# Minibinder design against a Flavobacterium NTF2 family protein

The target was a nuclear transport factor 2 (NTF2) family protein from Flavobacterium sp.

Target sequence: MTPSAIEIVKQFYTAFQNGNSQAMKACYNEQALFSDPVFGLLNYTEVSAMWEMLLKRSKGNLSITFDDIIQNNDIVCVTWIAEYSFGKENRRVKNIIRAKIKCKDGKIIEHHDSFDLWKWNRMALGWKGVLLGWTPFMKRKIKAQALQSLNTYLNRT

Starting binder sequence: DEELSEKAIDLFMEVFKVMLKQDGSENFDYEYNRVKSMARGYLSSGRMTLEQIEDILEDMLEWVQ

This is the structural model for those sequences.
């Protein structure tokens, strides 16, 4: 029996809450595409590694909550909140993310996260985020840094 | 002191200008002028201190190293 799109999305965020990156990975179709404001566009291998990397680096200092799972046609919308400490200065971040997820054959095939990147920068980077976080310059730097971290993680042995 | 604040802004903006040129920004004037205007506004209102903008400058210098 193929689970519904809502059931798969609930399984994904429940796995996220439990820090279970393998269960999160199991929710994706191998052809899945993911996007968010920081990493940009990621394929199945990349997004699976991204969640694993984030969970490992959080060392239990990541709180996930989610609500408002609503399906409209073939798109499931959910609002989720990530709370954590960021960077060497341990700045507290509370990021509110809206996810739009499309499923195929009981698996996630499209996953688009959106959130206010400048607000994230202000929380994560302080005054540097306030002054520079809106600029296309800073967006490119943050994305390059995030992708470099992910590529390093992918090449570990 | 308003003159001291303008000197701090000028120093900060000289470093940011270098970084924008190295990045090859397509809209240099927009990013440069808006950041300058924001820094001036926050310093003049007292919301940001001279120490805070100096700290950002030091971080930017270490960032490129």
């Amino acid at each position: 029996m193929t689970p519904s799109a809502i059931e798969i999305v609930k399984q994904f965020y429940t796995a996220f809450q439990n820090g279970n990156s393998q269960a999160m990975k199991a929710c994706y179709n191998e052809q899945a595409l993911f996007s968010d404001p920081v990493f940009g566009l990621l394929n199945y291998t990349e997004v699976s590694a991204m969640w694993e990397m984030l969970l490992k680096r959080s060392k239990g200092n990541l709180s996930i909550t989610f609500d408002d799972i609503i399906q409209n046609n073939d798109i499931v919308c959910v609002t989720w909140i990530a709370e954590y400490s960021f960077g060497k200065e341990n700045r507290r971040v509370k990021n509110i993310i809206r996810a739009k997820i499309k499923c195929k054959d009981g698996k996630i095939i499209e996953h688009h996260d959106s959130f206010d990147l400048w607000k994230w920068n202000r929380m994560a980077l302080g005054w540097k985020g306030v002054l520079l976080g809106w600029t296309p310059f800073m967006k490119r730097k943050i994305k390059a840094q995030a992708l470099q971290s992910l590529n390093t993680y992918l090449n570990r042995t | 002191d308003e003159e001291l604040s303008e000197k701090a802004i000028d120093l900060f903006m000289e470093v940011f200008k270098v970084m924008l040129k190295q990045d090859g920004s397509e809209n240099f004037d927009y990013e440069y002028n808006r950041v300058k205007s924001m820094a001036r506004g926050y310093l003049s209102s007292g919301r940001m201190t001279l120490e805070q903008i100096e700290d950002i400058l030091e971080d930017m210098l270490e960032w490129v190293q």

All structures and differences in binding described here were computed, and none was measured.

## 1. E31L

In the starting binder, the initial parent sequence, E31 of helix 2 packed against target P136 and hydrogen-bonded to the backbone of target F137. Predicted affinity following E31L was maintained, and the parent sequence was retained. Leucine lost the hydrogen bond but contacted target W134, T135 and P136, so nonpolar packing may have offset the loss.

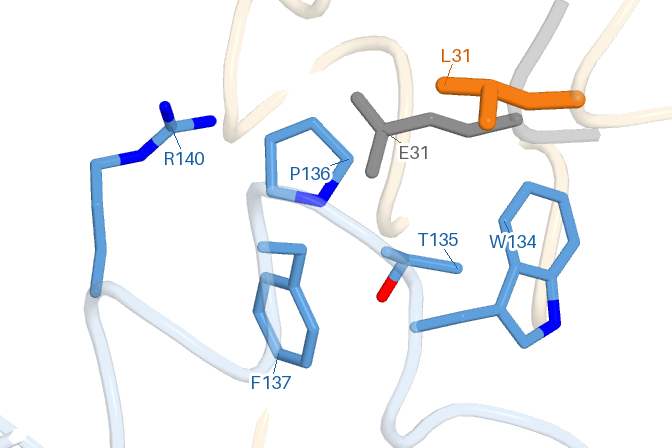
E31L beside target W134, T135, P136, F137 and R140, with the old side chain gray, the new one orange and target residues blue. Here and below, any dashes link polar atoms that lie close in one sampled model; only those that persist from model to model count as bonds in the text.

## 2. I56V

Binder I56, in helix 3, lay against target W127 and K128. The predicted binding comparison favored I56V, which became the parent sequence. Valine kept both contacts, and binder M60 now reached target L132. Removing a methyl group may have let the helix settle more closely.

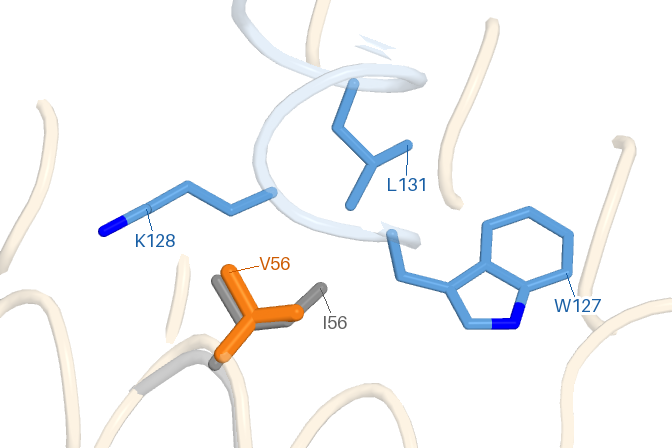
I56V with target W127, K128 and L131.

## 3. F16Y/Y30F

Binder F16, in helix 1, contacted target L132 and F137, while binder Y30, in helix 2, rested on target W134. F16Y/Y30F was predicted to harm binding and was dropped. F30 still met W134, but Y16 kept only L132. Binder L20 and E31 also lost their interactions with F137. The added hydroxyl may have suited this nonpolar site poorly, although the changes were not separated.

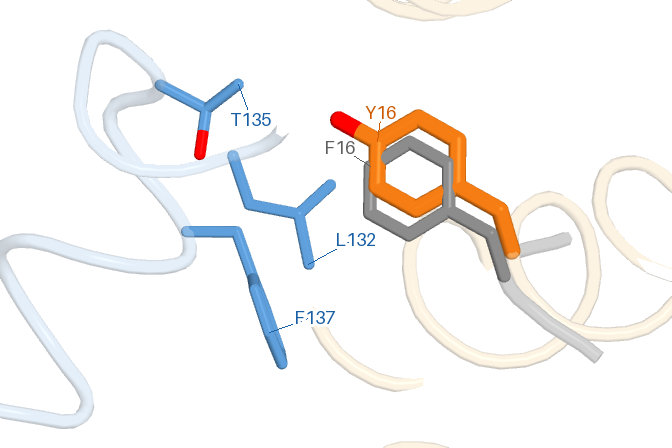
F16Y with target L132, T135 and F137.

## 4. F16Y/S25A/Q52S/D59S

Binder F16 packed against target L132 and F137, and loop residue S25 grazed target R140. In helix 3, binder Q52 packed against and hydrogen-bonded to target W127, and D59 formed a salt bridge with target K128. The computed effect was a large reduction in binding, and the parent sequence stood. No reliable complex was obtained. The shorter serines may have compounded a poor fit of Y16.

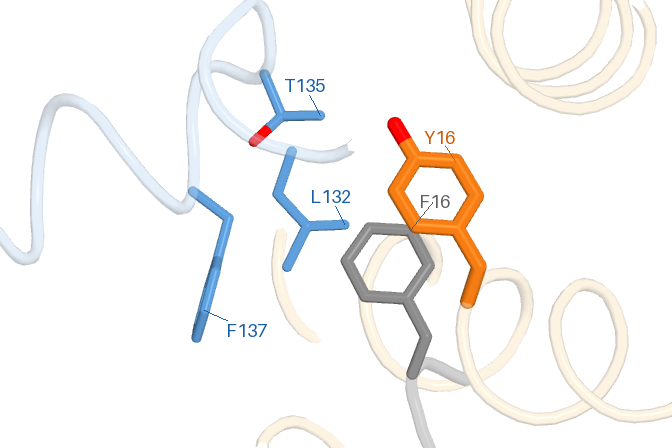
F16Y with target L132, T135 and F137.

## 5. Y30V/M48I

Binder Y30 contacted target W134, and loop residue M48 contacted target W127 and L131. Predicted affinity fell sharply relative to the parent sequence, so neither change was kept. V30 made no consistent contact, and I48 reached only W127. Binder F16 and L20 left target F137, although binder W63 gained target L132. The branched replacements probably lacked the reach of the original side chains.

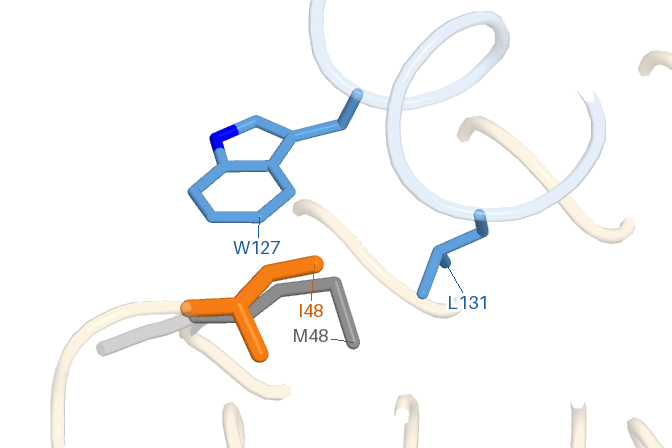
M48I with target W127 and L131.

## 6. L20D/D59E

Binder L20, in helix 1, lay against target F137, and binder D59 paired with target K128. The parent sequence held a large advantage in predicted binding and was retained. The design could not be placed confidently on the target. D59E preserved the charge, making an aspartate beside the F137 ring the likelier, though unproven, cause.

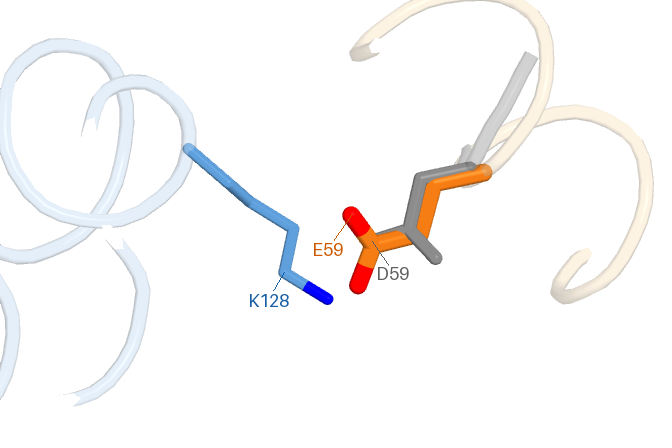
D59E with target K128, the variant superimposed on the earlier design's pose.

## 7. F16M/L20I/E31G/Y42W

Binder F16, L20 and E31 all engaged target F137, while binder Y42, in helix 2, covered target W127, V130 and L131. These changes were predicted to be very harmful to binding and were discarded. No dependable pose emerged. Reshaping the packing at both sites, with a helix-weakening glycine added, may have disrupted the fit.

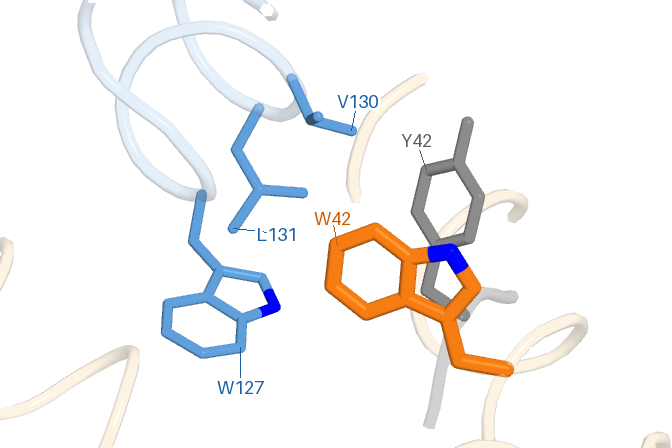
Y42W with target W127, V130 and L131.

## 8. N27D/E31A/V56A/D59E

Binder loop residue N27 had no stable target contact. Binder E31 engaged target W134 through F137, V56 met target W127 and K128, and D59 also met K128. Against the parent sequence, the modelled effect on binding was a steep reduction, and the design was set aside. Its placement was uncertain. The alanines plausibly removed too much contact surface, but neither was tested alone.

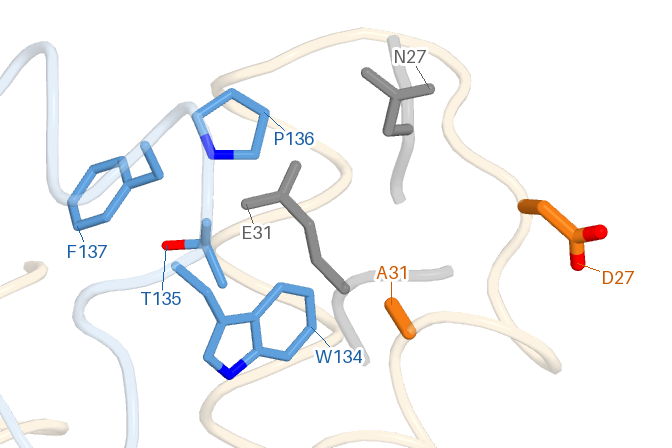
E31A and N27D with target W134, T135, P136 and F137.

## 9. V35A/S44E/R47K/Q52E

In binder helix 2, V35 contacted target L132 and W134, and S44 had no regular target partner. Binder loop residue R47 brushed target W127, to which binder Q52 was hydrogen-bonded. Predicted affinity increased, and this design became the parent sequence.

A35 only skimmed W134, while E44, K47 and E52 behaved like their predecessors. Binder F12, F16 and M38 gained target L132, T135 and V130, respectively, but F16 and L20 lost target F137, and Y30 lost W134. The smaller alanine may have allowed this repacking, although no single change could be credited.

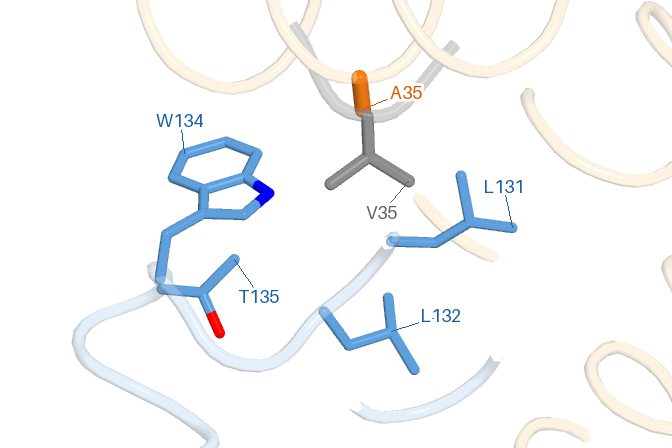
V35A with target L131, L132, W134 and T135.

## 10. F12S

Binder F12, in helix 1, packed against target L131 and L132. The predicted comparison strongly favored the parent sequence, which was kept. The design yielded no trustworthy complex. This isolated change suggested that the target leucines need a large nonpolar partner, which serine could not provide.

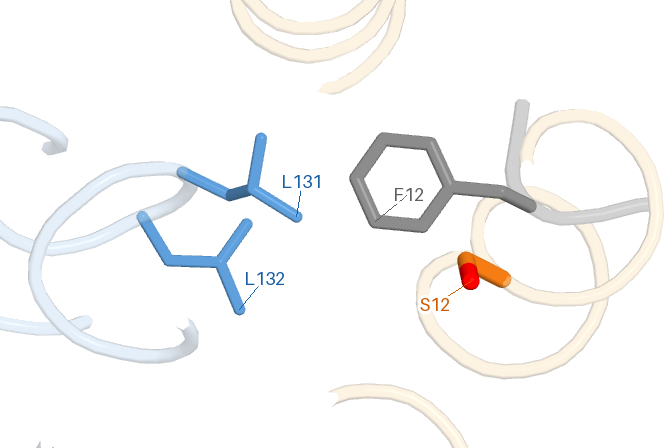
F12S with target L131 and L132.

## 11. F12Q/R34S/E52D/M60F

Binder F12 contacted target L131 and L132, and R34, in helix 2, lay against target W118 and W134. Binder E52 hydrogen-bonded to target W127, and M60, in helix 3, touched L132. The combination was computed to harm binding severely and was not carried forward. No confident binding mode was found. A polar residue at position 12 may have sufficed, as with F12S, leaving the other changes unresolved.

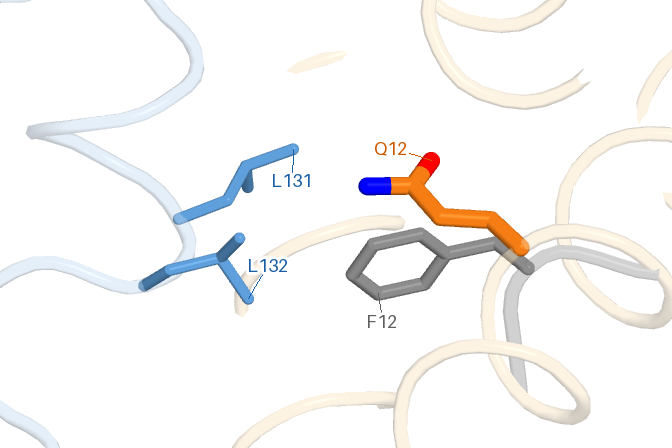
F12Q with target L131 and L132, the variant superimposed on the earlier design's pose.

## 12. M19L/M60L

Binder M19, in helix 1, contacted target F137, and binder M60 contacted target L132. The predicted effect on binding was an improvement, giving a new parent sequence. Both leucines kept these partners. Binder F16 and L20 regained F137, and Y30 regained target W134, while contacts elsewhere with target T135, V130 and L131 lapsed. Leucine is less flexible than methionine and may have steadied the packing at either position.

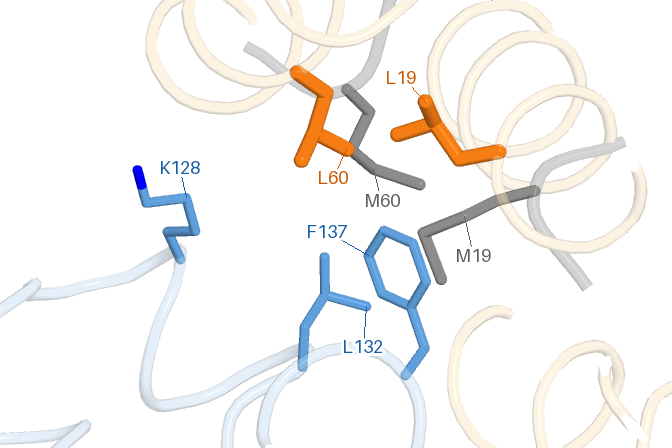
M60L and M19L with target K128, L132 and F137.

## 13. Y30W/A39G/K47S/D59Y

Binder Y30 rested on target W134, and D59 formed its salt bridge with target K128. Binder A39 and K47 lightly touched target L131 and W127, respectively. Predicted affinity decreased, and the parent sequence was unchanged.

W30 and G39 retained the old contacts, S47 packed against W127, and Y59 spread over target K128, L132 and M138. However, binder E31 lost its hydrogen bond and binder M38 left L131. These losses, or glycine weakening helix 2, may have outweighed the added packing.

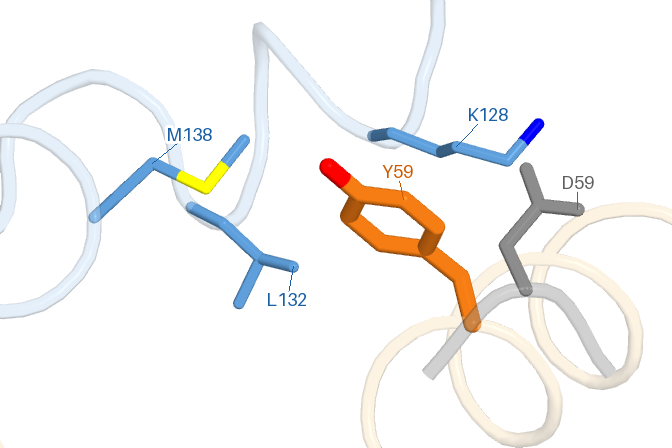
D59Y with target K128, L132 and M138.

## 14. F16L/D23A/E52N

Binder F16 contacted target L132 and F137, and binder E52 hydrogen-bonded to target W127. Binder D23, in helix 1, lay against F137 and formed a salt bridge with target R140. The modelled binding advantage lay heavily with the parent sequence, which remained in place. No reliable pose resulted. Losing both the aromatic ring and the charge pair probably weakened the hold around F137.

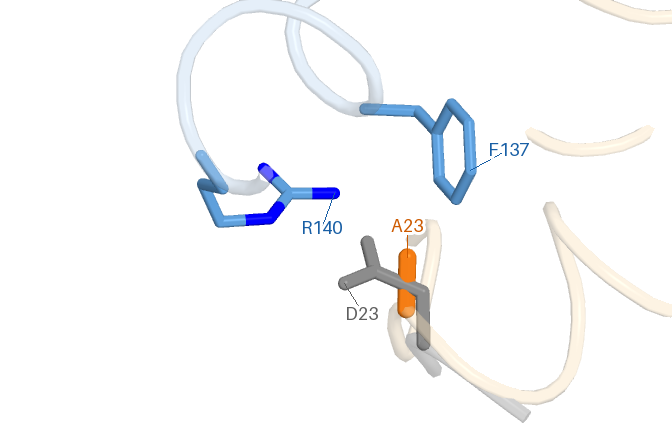
D23A with target F137 and R140, the variant superimposed on the earlier design's pose.

## 15. F16E/D23L/K47N

Binder F16 packed against target L132 and F137, D23 paired with target R140, and K47 grazed target W127. The changes were predicted to be highly detrimental to binding and were rejected. The complex could not be modelled with confidence. A charge facing nonpolar residues and a leucine facing arginine were both likely mismatches.

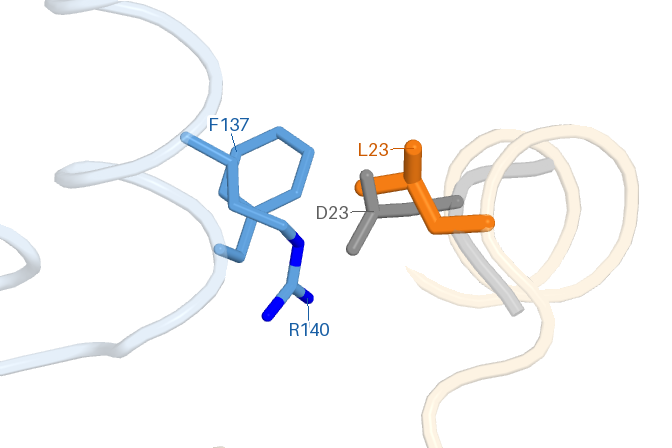
D23L with target F137 and R140, the variant superimposed on the earlier design's pose.

## 16. Y42G

Binder Y42 covered target W127, V130 and L131. Judged against the parent sequence, Y42G reduced predicted binding and was not adopted. Glycine scarcely reached W127, binder L20 lost target F137, and binder E31 lost target T135 and P136. The ring probably both covered its own patch and helped position the binder.

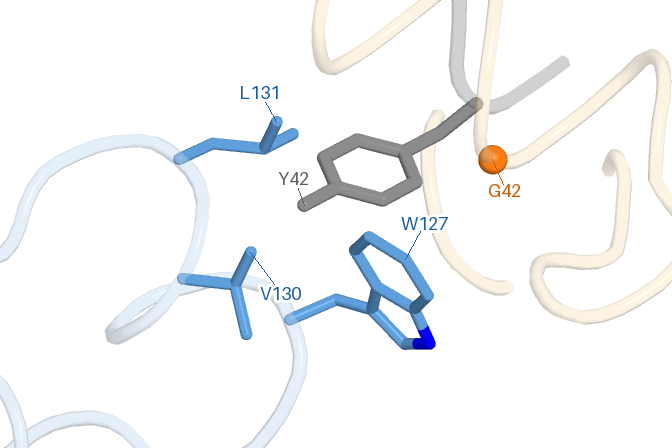
Y42G with target W127, V130 and L131.

## 17. S5Q/F28G/L57A

Binder S5, F28 and L57, in helices 1, 2 and 3 respectively, made no persistent target contact. Predicted affinity rose relative to the parent sequence, and all three changes were kept. The new residues also stayed clear of the target. Binder W63 gained target K128, while binder D59 lost its salt bridge with K128 and sat near the like-charged target E89. These contacts did not readily explain the gain.

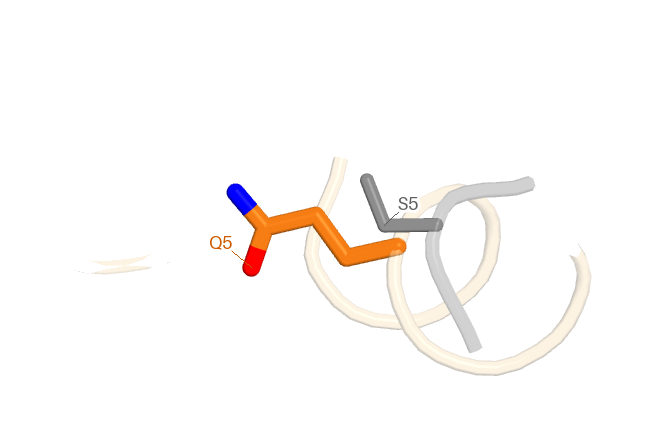
S5Q, with no target residue close enough to be drawn.

## Overall best design and target preferences

Design 17 was the best overall, with a confidently modelled interface and far better predicted binding than the starting binder. It carried S5Q/M19L/F28G/V35A/S44E/R47K/Q52E/I56V/L57A/M60L.

Final binder sequence: DEELQEKAIDLFMEVFKVLLKQDGSENGDYEYNRAKSMARGYLESGKMTLEEIEDVAEDLLEWVQ

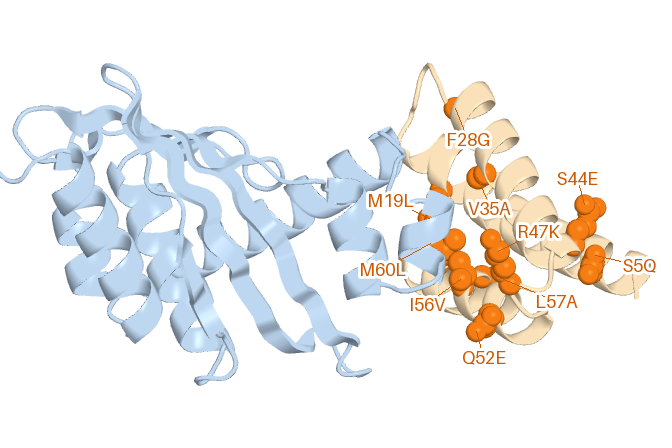
The final complex, with the target pale blue, the binder pale orange and side chains that differ from the start as orange spheres.

The predictions favored nonpolar coverage of target W127, L131, L132, W134 and F137. The clearest evidence, from single changes, supported large aromatic residues at binder F12 and Y42 and valine over isoleucine at position 56. Binder F16, L19, L20 and W63 surrounded F137, while Y30, R34 and M38 covered W134, M48 met W127 and L131, and L60 met L132. Alanine at 35 and leucines at 19 and 60 were favored as parts of combinations.

Among polar contacts, the favored designs kept binder D23 paired with target R140 and glutamine or glutamate at 52 hydrogen-bonded to W127. Binder position 31 accepted glutamate or leucine, and the salt bridge from binder D59 appeared dispensable.

The predictions argued against polar residues at binder position 12 and against removing the ring at 42. With less certainty, because other changes accompanied them, they also disfavored replacing F16, D23 or Y30, placing a charge at 20, and shortening the side chain at 52.